Mutating a minibinder against D-aminoacyl-tRNA deacylase

A cysteine near the end of a helix marked this site on D-aminoacyl-tRNA deacylase from Desulforamulus reducens. It shared that helix with valines and charged residues, and a short loop led from there into a strand.

Target sequence: MRAVVQRVLKGSVTVNNEVVGKIGQGLVVLLGVGQGDCVDDARYLADKISQLRIFDDEQGKLNLSIQDVKGSILAISQFTLYGDCRKGRRPGYSGAAAPDTARELYESFVQRLVCNGLTTSTGVFQEHMVVEIINDGPVTLLLDSRKGF

Starting minibinder, 86 residues: DRFLAGLQKDGILKNGQRARVTAEIYEDGDEARFIVRVYIFNKKKNRFEQDAEHEDTFWVPLKMYRRFPSKDIIQNVWEYYDRKQQ

Predicted starting complex, target first:
């Protein structure tokens, strides 16, 4: 399971010209579900993201987690994190999970974040989404539950 | 706010403390509001006492909450607080 984590001053997601999710200070998380992923992959990434020390303390050092600052998460399903661009001009997506599995594990990931005490906003699964990401830093992290990177 | 669920788990934390974790869930507009409390058993007083530093309030979209496997909610909350106490 893959995630892109971006620290934000604010973020939002728009579907059909309506804002369906927004956050202030926190993280925008793009989540991709891979073939062979299970609930343990979702739990690993949710717990890891909840504990990442990427927020400034009183001395300007990156010592605080999103839990410490009581920030919010905008969690977005993003199968294109499994885009393989190594062959031809068109990305291949054979590593991505089937839609029903991807939805279930994405929902398990969101549940884990919420149960870790984090206010969590979402987009709409499989809809065309316009995501606003006001990256603060910038800070961008790539996470893989399979540790391929 | 409309009451949706009251969840409770009693158990032993990995640090050996006897604990109770509660989650009260309310409908708050188009969101679900979670109120989570942690209680530690006081052997001297023979009762659970609330850990005042472990009361949390947070939100999720109501539509997403309704998709959660309900059996997993209190267990997931328990596991978070169990890790936090280590």
């Amino acid at each position: 399971m893959r995630a892109v984590v971006q620290r934000v001053l604010k973020g939002s997601v728009t579907v059909n010209n309506e804002v369906v999710g927004k956050i202030g200070q926190g993280l925008v998380v793009l989540l991709g579900v891979g073939q062979g992923d299970c609930v343990d992959d979702a739990r690993y990434l949710a717990d890891k993201i909840s504990q990442l020390r990427i927020f400034d303390d009183e001395q300007g050092k990156l010592n605080l987690s999103i839990q410490d600052v009581k920030g919010s998460i905008l969690a977005i399903s993003q199968f294109t994190l499994y885009g393989d661009c190594r062959k031809g001009r068109r990305p291949g997506y054979s590593g991505a999970a089937a839609p029903d599995t991807a939805r279930e594990l994405y929902e398990s990931f969101v549940q884990r974040l919420v149960c870790n005490g984090l206010t969590t906003s979402t987009g709409v699964f499989q809809e065309h989404m316009v995501v606003e990401i006001i990256n603060d830093g910038p800070v961008t992290l790539l996470l893989d539950s399979r540790k391929g990177f | 706010d409309r009451f949706l669920a009251g969840l409770q788990k009693d158990g032993i934390l990995k640090n050996g403390q006897r604990a109770r974790v509660t989650a009260e869930i309310y409908e708050d507009g188009d969101e679900a509001r979670f109120i989570v409390r942690v209680y530690i058993f006081n052997k001297k007083k023979n009762r659970f006492e609330q850990d005042a530093e472990h009361e949390d309030t947070f939100w999720v979209p109501l539509k997403m909450y309704r998709r959660f496997p309900s059996k997993d909610i209190i267990q997931n909350v328990w596991e978070y607080y169990d890790r936090k106490q280590q």

All structures and outcomes described here were predicted by a model, and none was measured. Every mutation was in the binder, and each step was made from and compared with the current lead, initially the starting design.

The first step was V36→F/W59→R, in two strands. V36 had no consistent target contact, while W59 made backbone hydrogen bonds to target T119 and T120. Predicted binding was stronger, and both mutations entered the current lead. R59 kept those bonds, and F36 settled against target V114 and C115 as binder F58 and V60 eased off V114. Covering that nonpolar patch may have helped, but the two mutations were not tested separately.

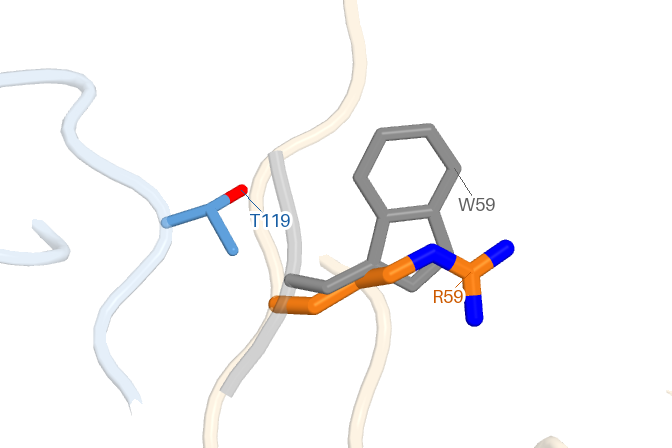
W59→R beside target T119, with the old side chain gray, the new one orange and the target blue. Each close-up shows one of several predicted models, with close polar atoms joined by dashes; the text follows the consensus of the predictions, so the two can differ.

R83→A removed a helical arginine that formed a salt bridge with target D47 and a hydrogen bond with N116, close to the like charge of target R112. The variant was inferior by the score. A83 had no lasting contact, and the lost polar interactions may have mattered in this background.

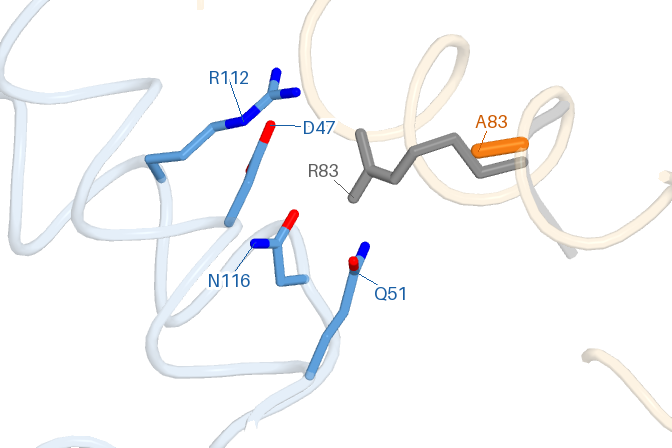
R83→A with target D47, Q51, R112 and N116.

R67→P replaced an arginine in the binder's first helix that paired with target E107 and lay against target R103. By the model, this design was far less likely to bind. It could not be placed reliably on the target. Proline both removes the charge and tends to disrupt helices, so either could have been responsible.

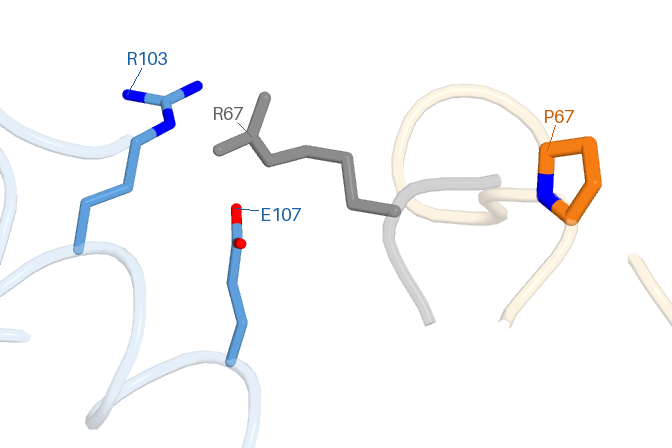
R67→P laid onto the earlier pose, with target R103 and E107.

V60→L enlarged a strand residue that only grazed target V110, V114 and T120. Predicted binding was much weaker. L60 reached V114, but binder M64 lost its packing against target Y106 and V110, suggesting that leucine crowded its neighbor out of position.

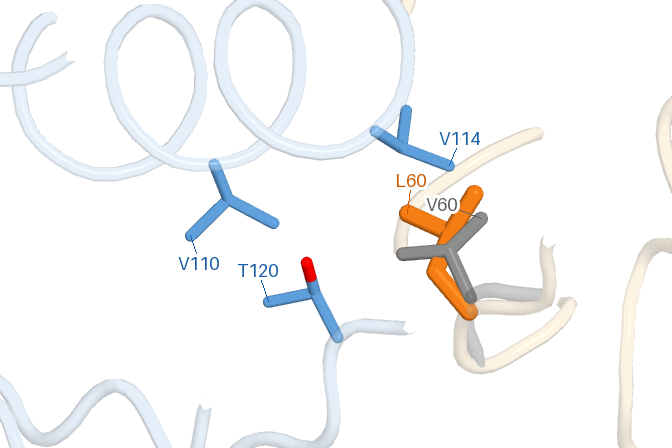
V60→L with target V110, V114 and T120.

M64→Q changed that first-helix methionine, which rested among target Y106, E107, V110 and T122. The mutation was expected to hurt badly, and no dependable pose emerged. Glutamine is similar in length, so its polar amide was probably a poor match for this partly nonpolar surface.

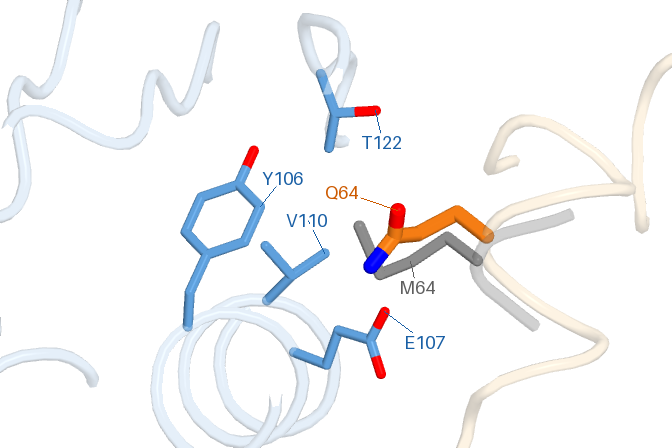
M64→Q with target Y106, E107, V110 and T122.

F58→A trimmed a strand residue lying against target loop residues G117 and L118. The result was far superior by the score and became the current lead. Alanine still touched both residues, and binder V60 regained its packing on target V114, although binder P61 left target T122. The ring may have been too bulky for the strand to sit comfortably against the loop.

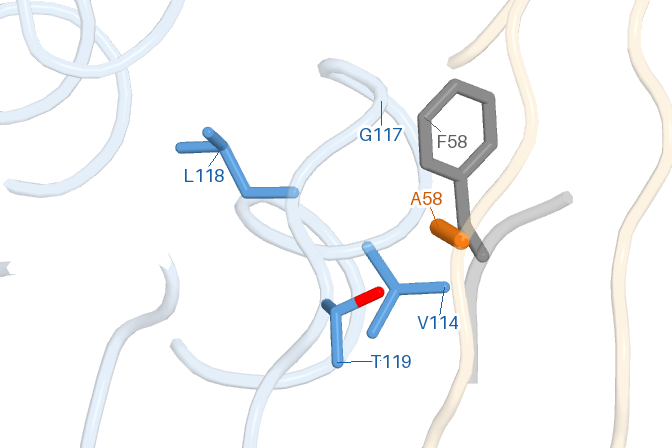
F58→A with target V114, G117, L118 and T119.

E79→D shortened an acid in the binder's second helix that formed a salt bridge with target R112. Predicted binding was essentially unchanged, and E79 stayed. Aspartate kept both the bridge and the packing, so either length apparently served.

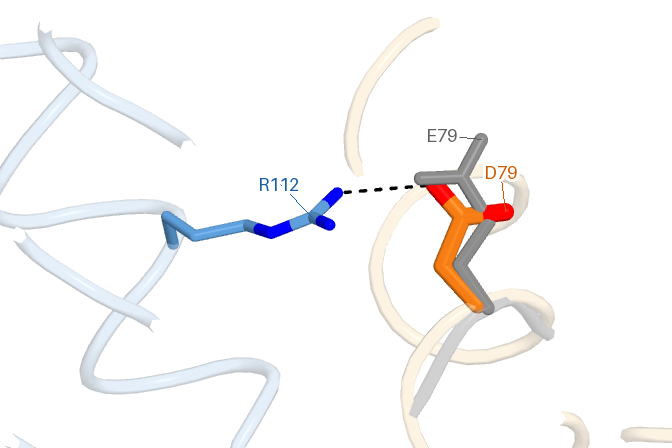
E79→D with target R112.

V77→I added a carbon to a second-helix residue touching target C115. The variant was about as likely to bind, by the model, and was not kept. I77 still met C115, while binder F36 lost contact with target V114 and C115 at no evident cost.

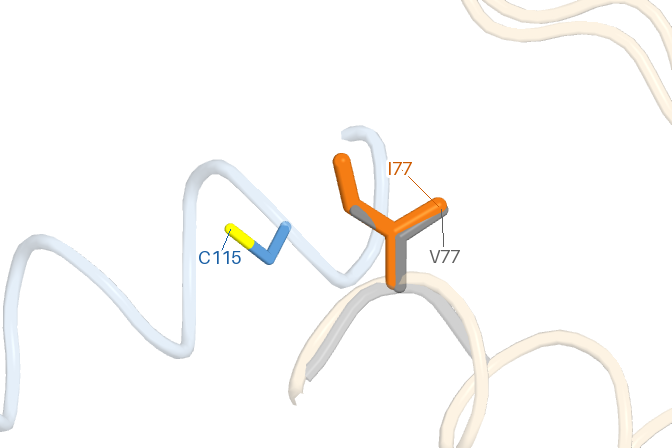
V77→I with target C115.

N76→D altered a second-helix asparagine that hydrogen-bonded to target R112 and nestled against it and C115. This was expected to be a much weaker binder, and its placement was uncertain. An acid near arginine might look attractive, but this closely packed spot may have needed a neutral amide, which can donate hydrogen bonds and is easier to bury.

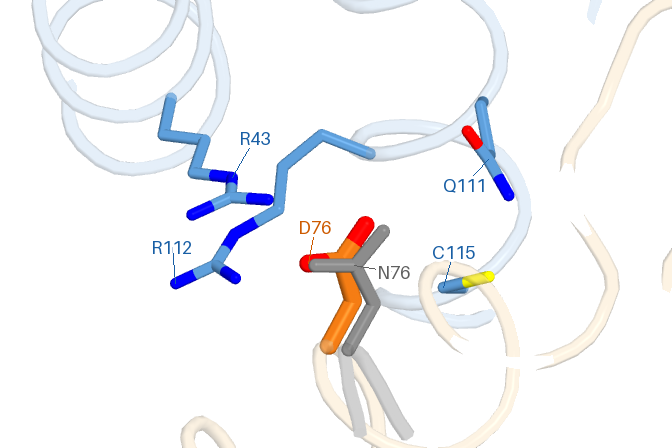
N76→D laid onto the earlier pose, with target R43, Q111, R112 and C115.

D72→W put a large ring in place of a second-helix acid that lightly brushed target R43 and Q111. It was far inferior by the score. Tryptophan found no stable contact and the binder shifted, losing the packing of M64, R67 and E79 on target V110, R103 and R112, respectively. Its bulk probably did not fit the original arrangement.

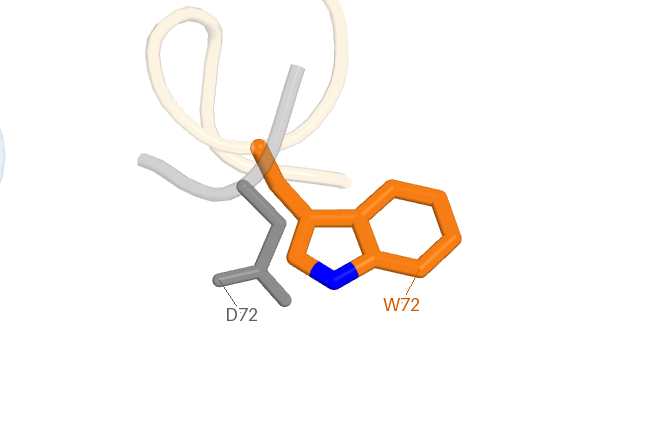
D72→W, with the old binder laid onto the new pose.

P69→A/R83→A changed a loop proline whose backbone hydrogen-bonded to target Q111, along with the arginine that engaged target D47 and N116. The pair was expected neither to help nor to hurt, and the current lead stood. A69 preserved the backbone bond, while A83 again lost its partners. The contacts did not explain why that loss was tolerated here, though both P69→A and the inherited F58→A distinguished this step from the earlier one.

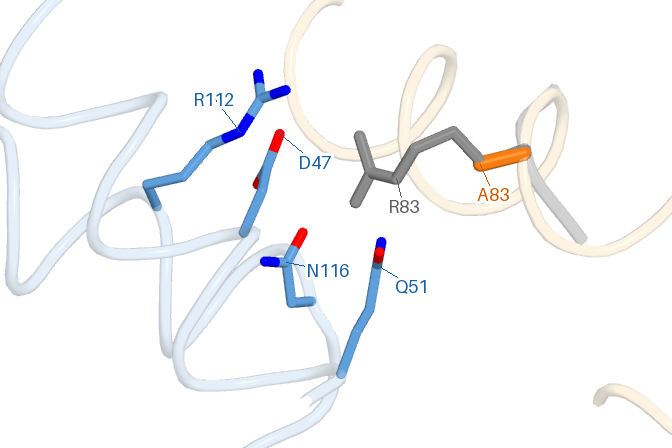
R83→A from the paired step, with target D47, Q51, R112 and N116.

V77→A shrank the valine resting on target C115. It came out level by the score, so valine remained. Alanine only skimmed the cysteine, which, together with the isoleucine result, suggested that size mattered little here.

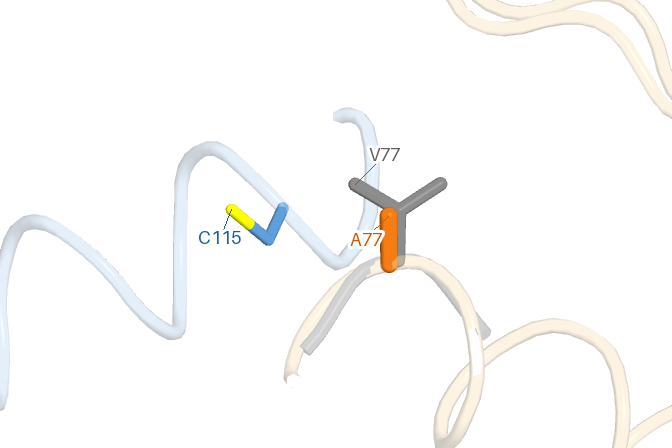
V77→A with target C115.

Y80→S removed a second-helix tyrosine that leaned on target C115 and N116 and hydrogen-bonded to the N116 backbone. Predicted binding stayed about the same, and the mutation was not carried forward. Serine still touched and hydrogen-bonded to N116, so the ring seemed dispensable.

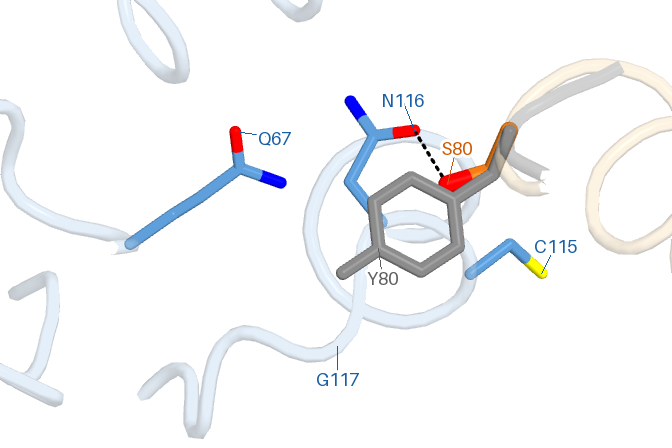
Y80→S with target Q67, C115, N116 and G117.

R59→Q replaced the strand arginine, which lay against target T119 and made backbone hydrogen bonds to T119 and T120. The model rated this variant less likely to bind. Glutamine retained the bonds but lost the packing, and binder E79 no longer packed against target R112. Arginine's long, charged side chain may therefore have added something beyond the strand pairing.

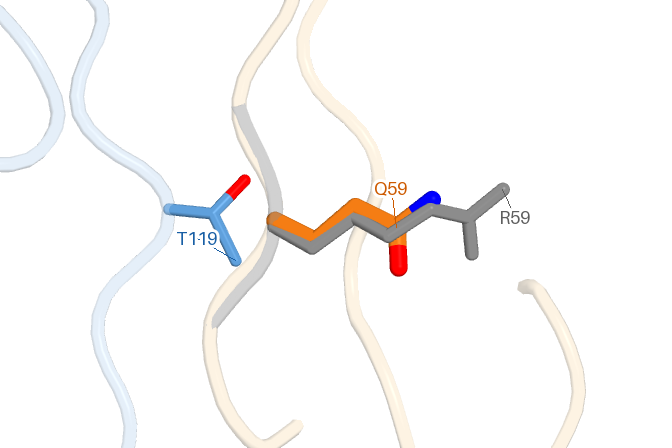
R59→Q with target T119.

R83→N put a short amide in place of the arginine that reached target D47 and N116. The variant was expected to be a comparable binder, and R83 stayed. N83 made no persistent contact, so the salt bridge appeared unnecessary in the current lead.

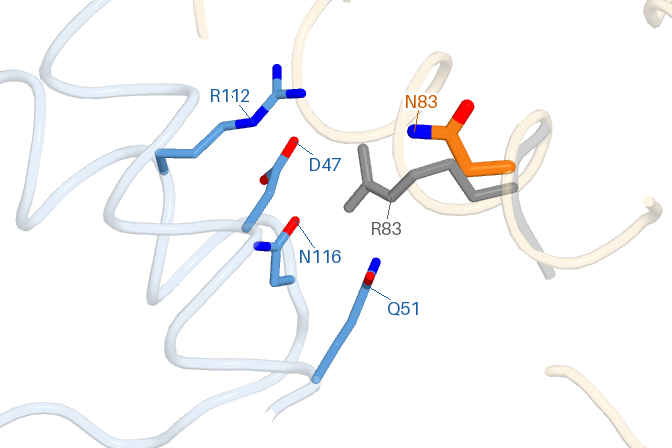
R83→N with target D47, Q51, R112 and N116.

M64→K/N76→L changed both the methionine on target Y106, E107, V110 and T122 and the asparagine on target R112 and C115. Predicted binding was far weaker, with no trustworthy pose. Lysine brought charge to a nonpolar contact and leucine removed a hydrogen-bonding group. Either could have done the damage, since both positions had been sensitive to other mutations.

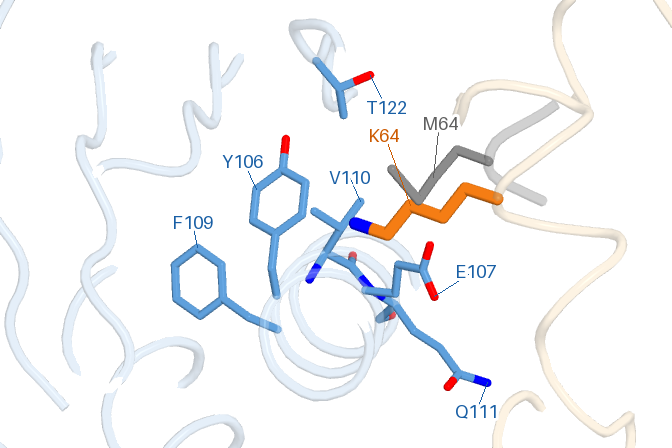
M64→K laid onto the earlier pose, with target Y106, E107, F109, V110, Q111 and T122.

D72→N/V77→A neutralized the acid near target R43 and Q111 and shortened the valine on target C115. By the score the pair was roughly equivalent, and it was not adopted. N72 just reached Q111, A77 just reached C115, and binder Y80 gained a hydrogen bond to target Q67. This suggested that tryptophan's problem at position 72 had been size more than lost charge.

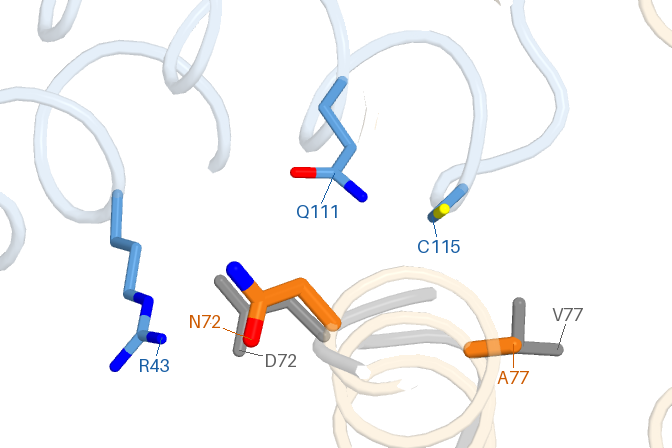
D72→N/V77→A with target R43, Q111 and C115.

V38→Y enlarged a strand residue that had no regular contact with the target. It was expected to help, and the variant became the current lead. Y38 made no regular contact either, and the only gain was binder R83 packing against target D47. The contacts did not account for the improvement.

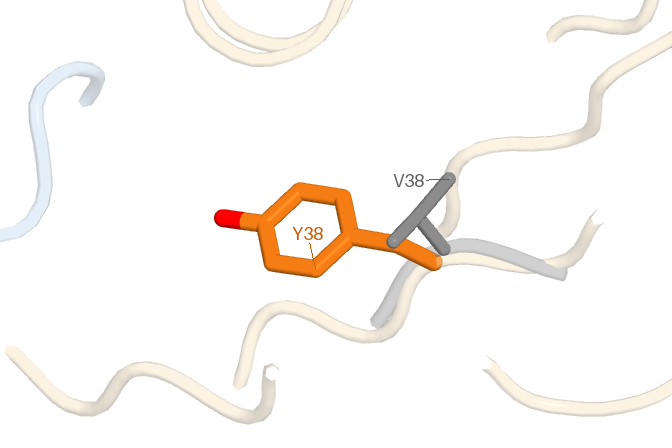
V38→Y in the binder's strand.

The best design overall carried V36→F/V38→Y/F58→A/W59→R, and its predicted binding was far stronger than that of the start, with a confidently modelled interface.

Final sequence: DRFLAGLQKDGILKNGQRARVTAEIYEDGDEARFIFRYYIFNKKKNRFEQDAEHEDTARVPLKMYRRFPSKDIIQNVWEYYDRKQQ

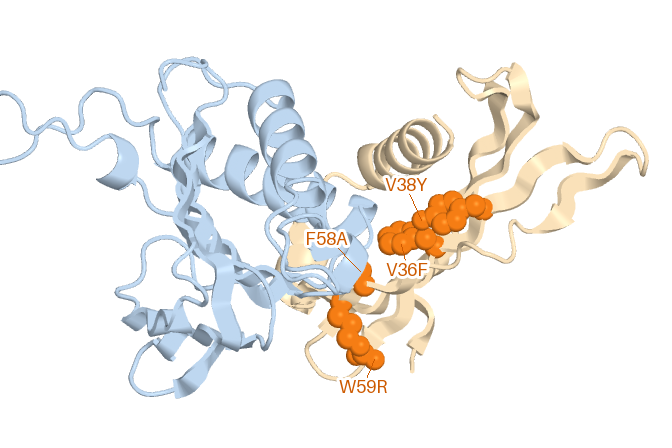
The final complex, with the target pale blue, the binder pale orange and side chains that differ from the start as orange spheres.

Overall, the predictions favored nonpolar cover over target V110, V114 and C115, supplied by binder F34, F36, V60, M64 and F68, with methionine at 64 and the compact valine at 60 especially sensitive to replacement. They favored a small residue at binder 58 against target G117 and L118, and arginine at 59, whose backbone bonded to target T119 and T120. Among polar contacts, they preferred the neutral amide of binder N76 beside target R112, and binder R67 opposite target E107. Either acid served at binder 79, tyrosine was preferred at 38, and positions 77 and 80 were tolerant, as was 83 in the later designs. The mutations to avoid, by the model, were bulk at binder 58, 60 or 72, proline at 67, a polar residue at 64 and an acid at 76.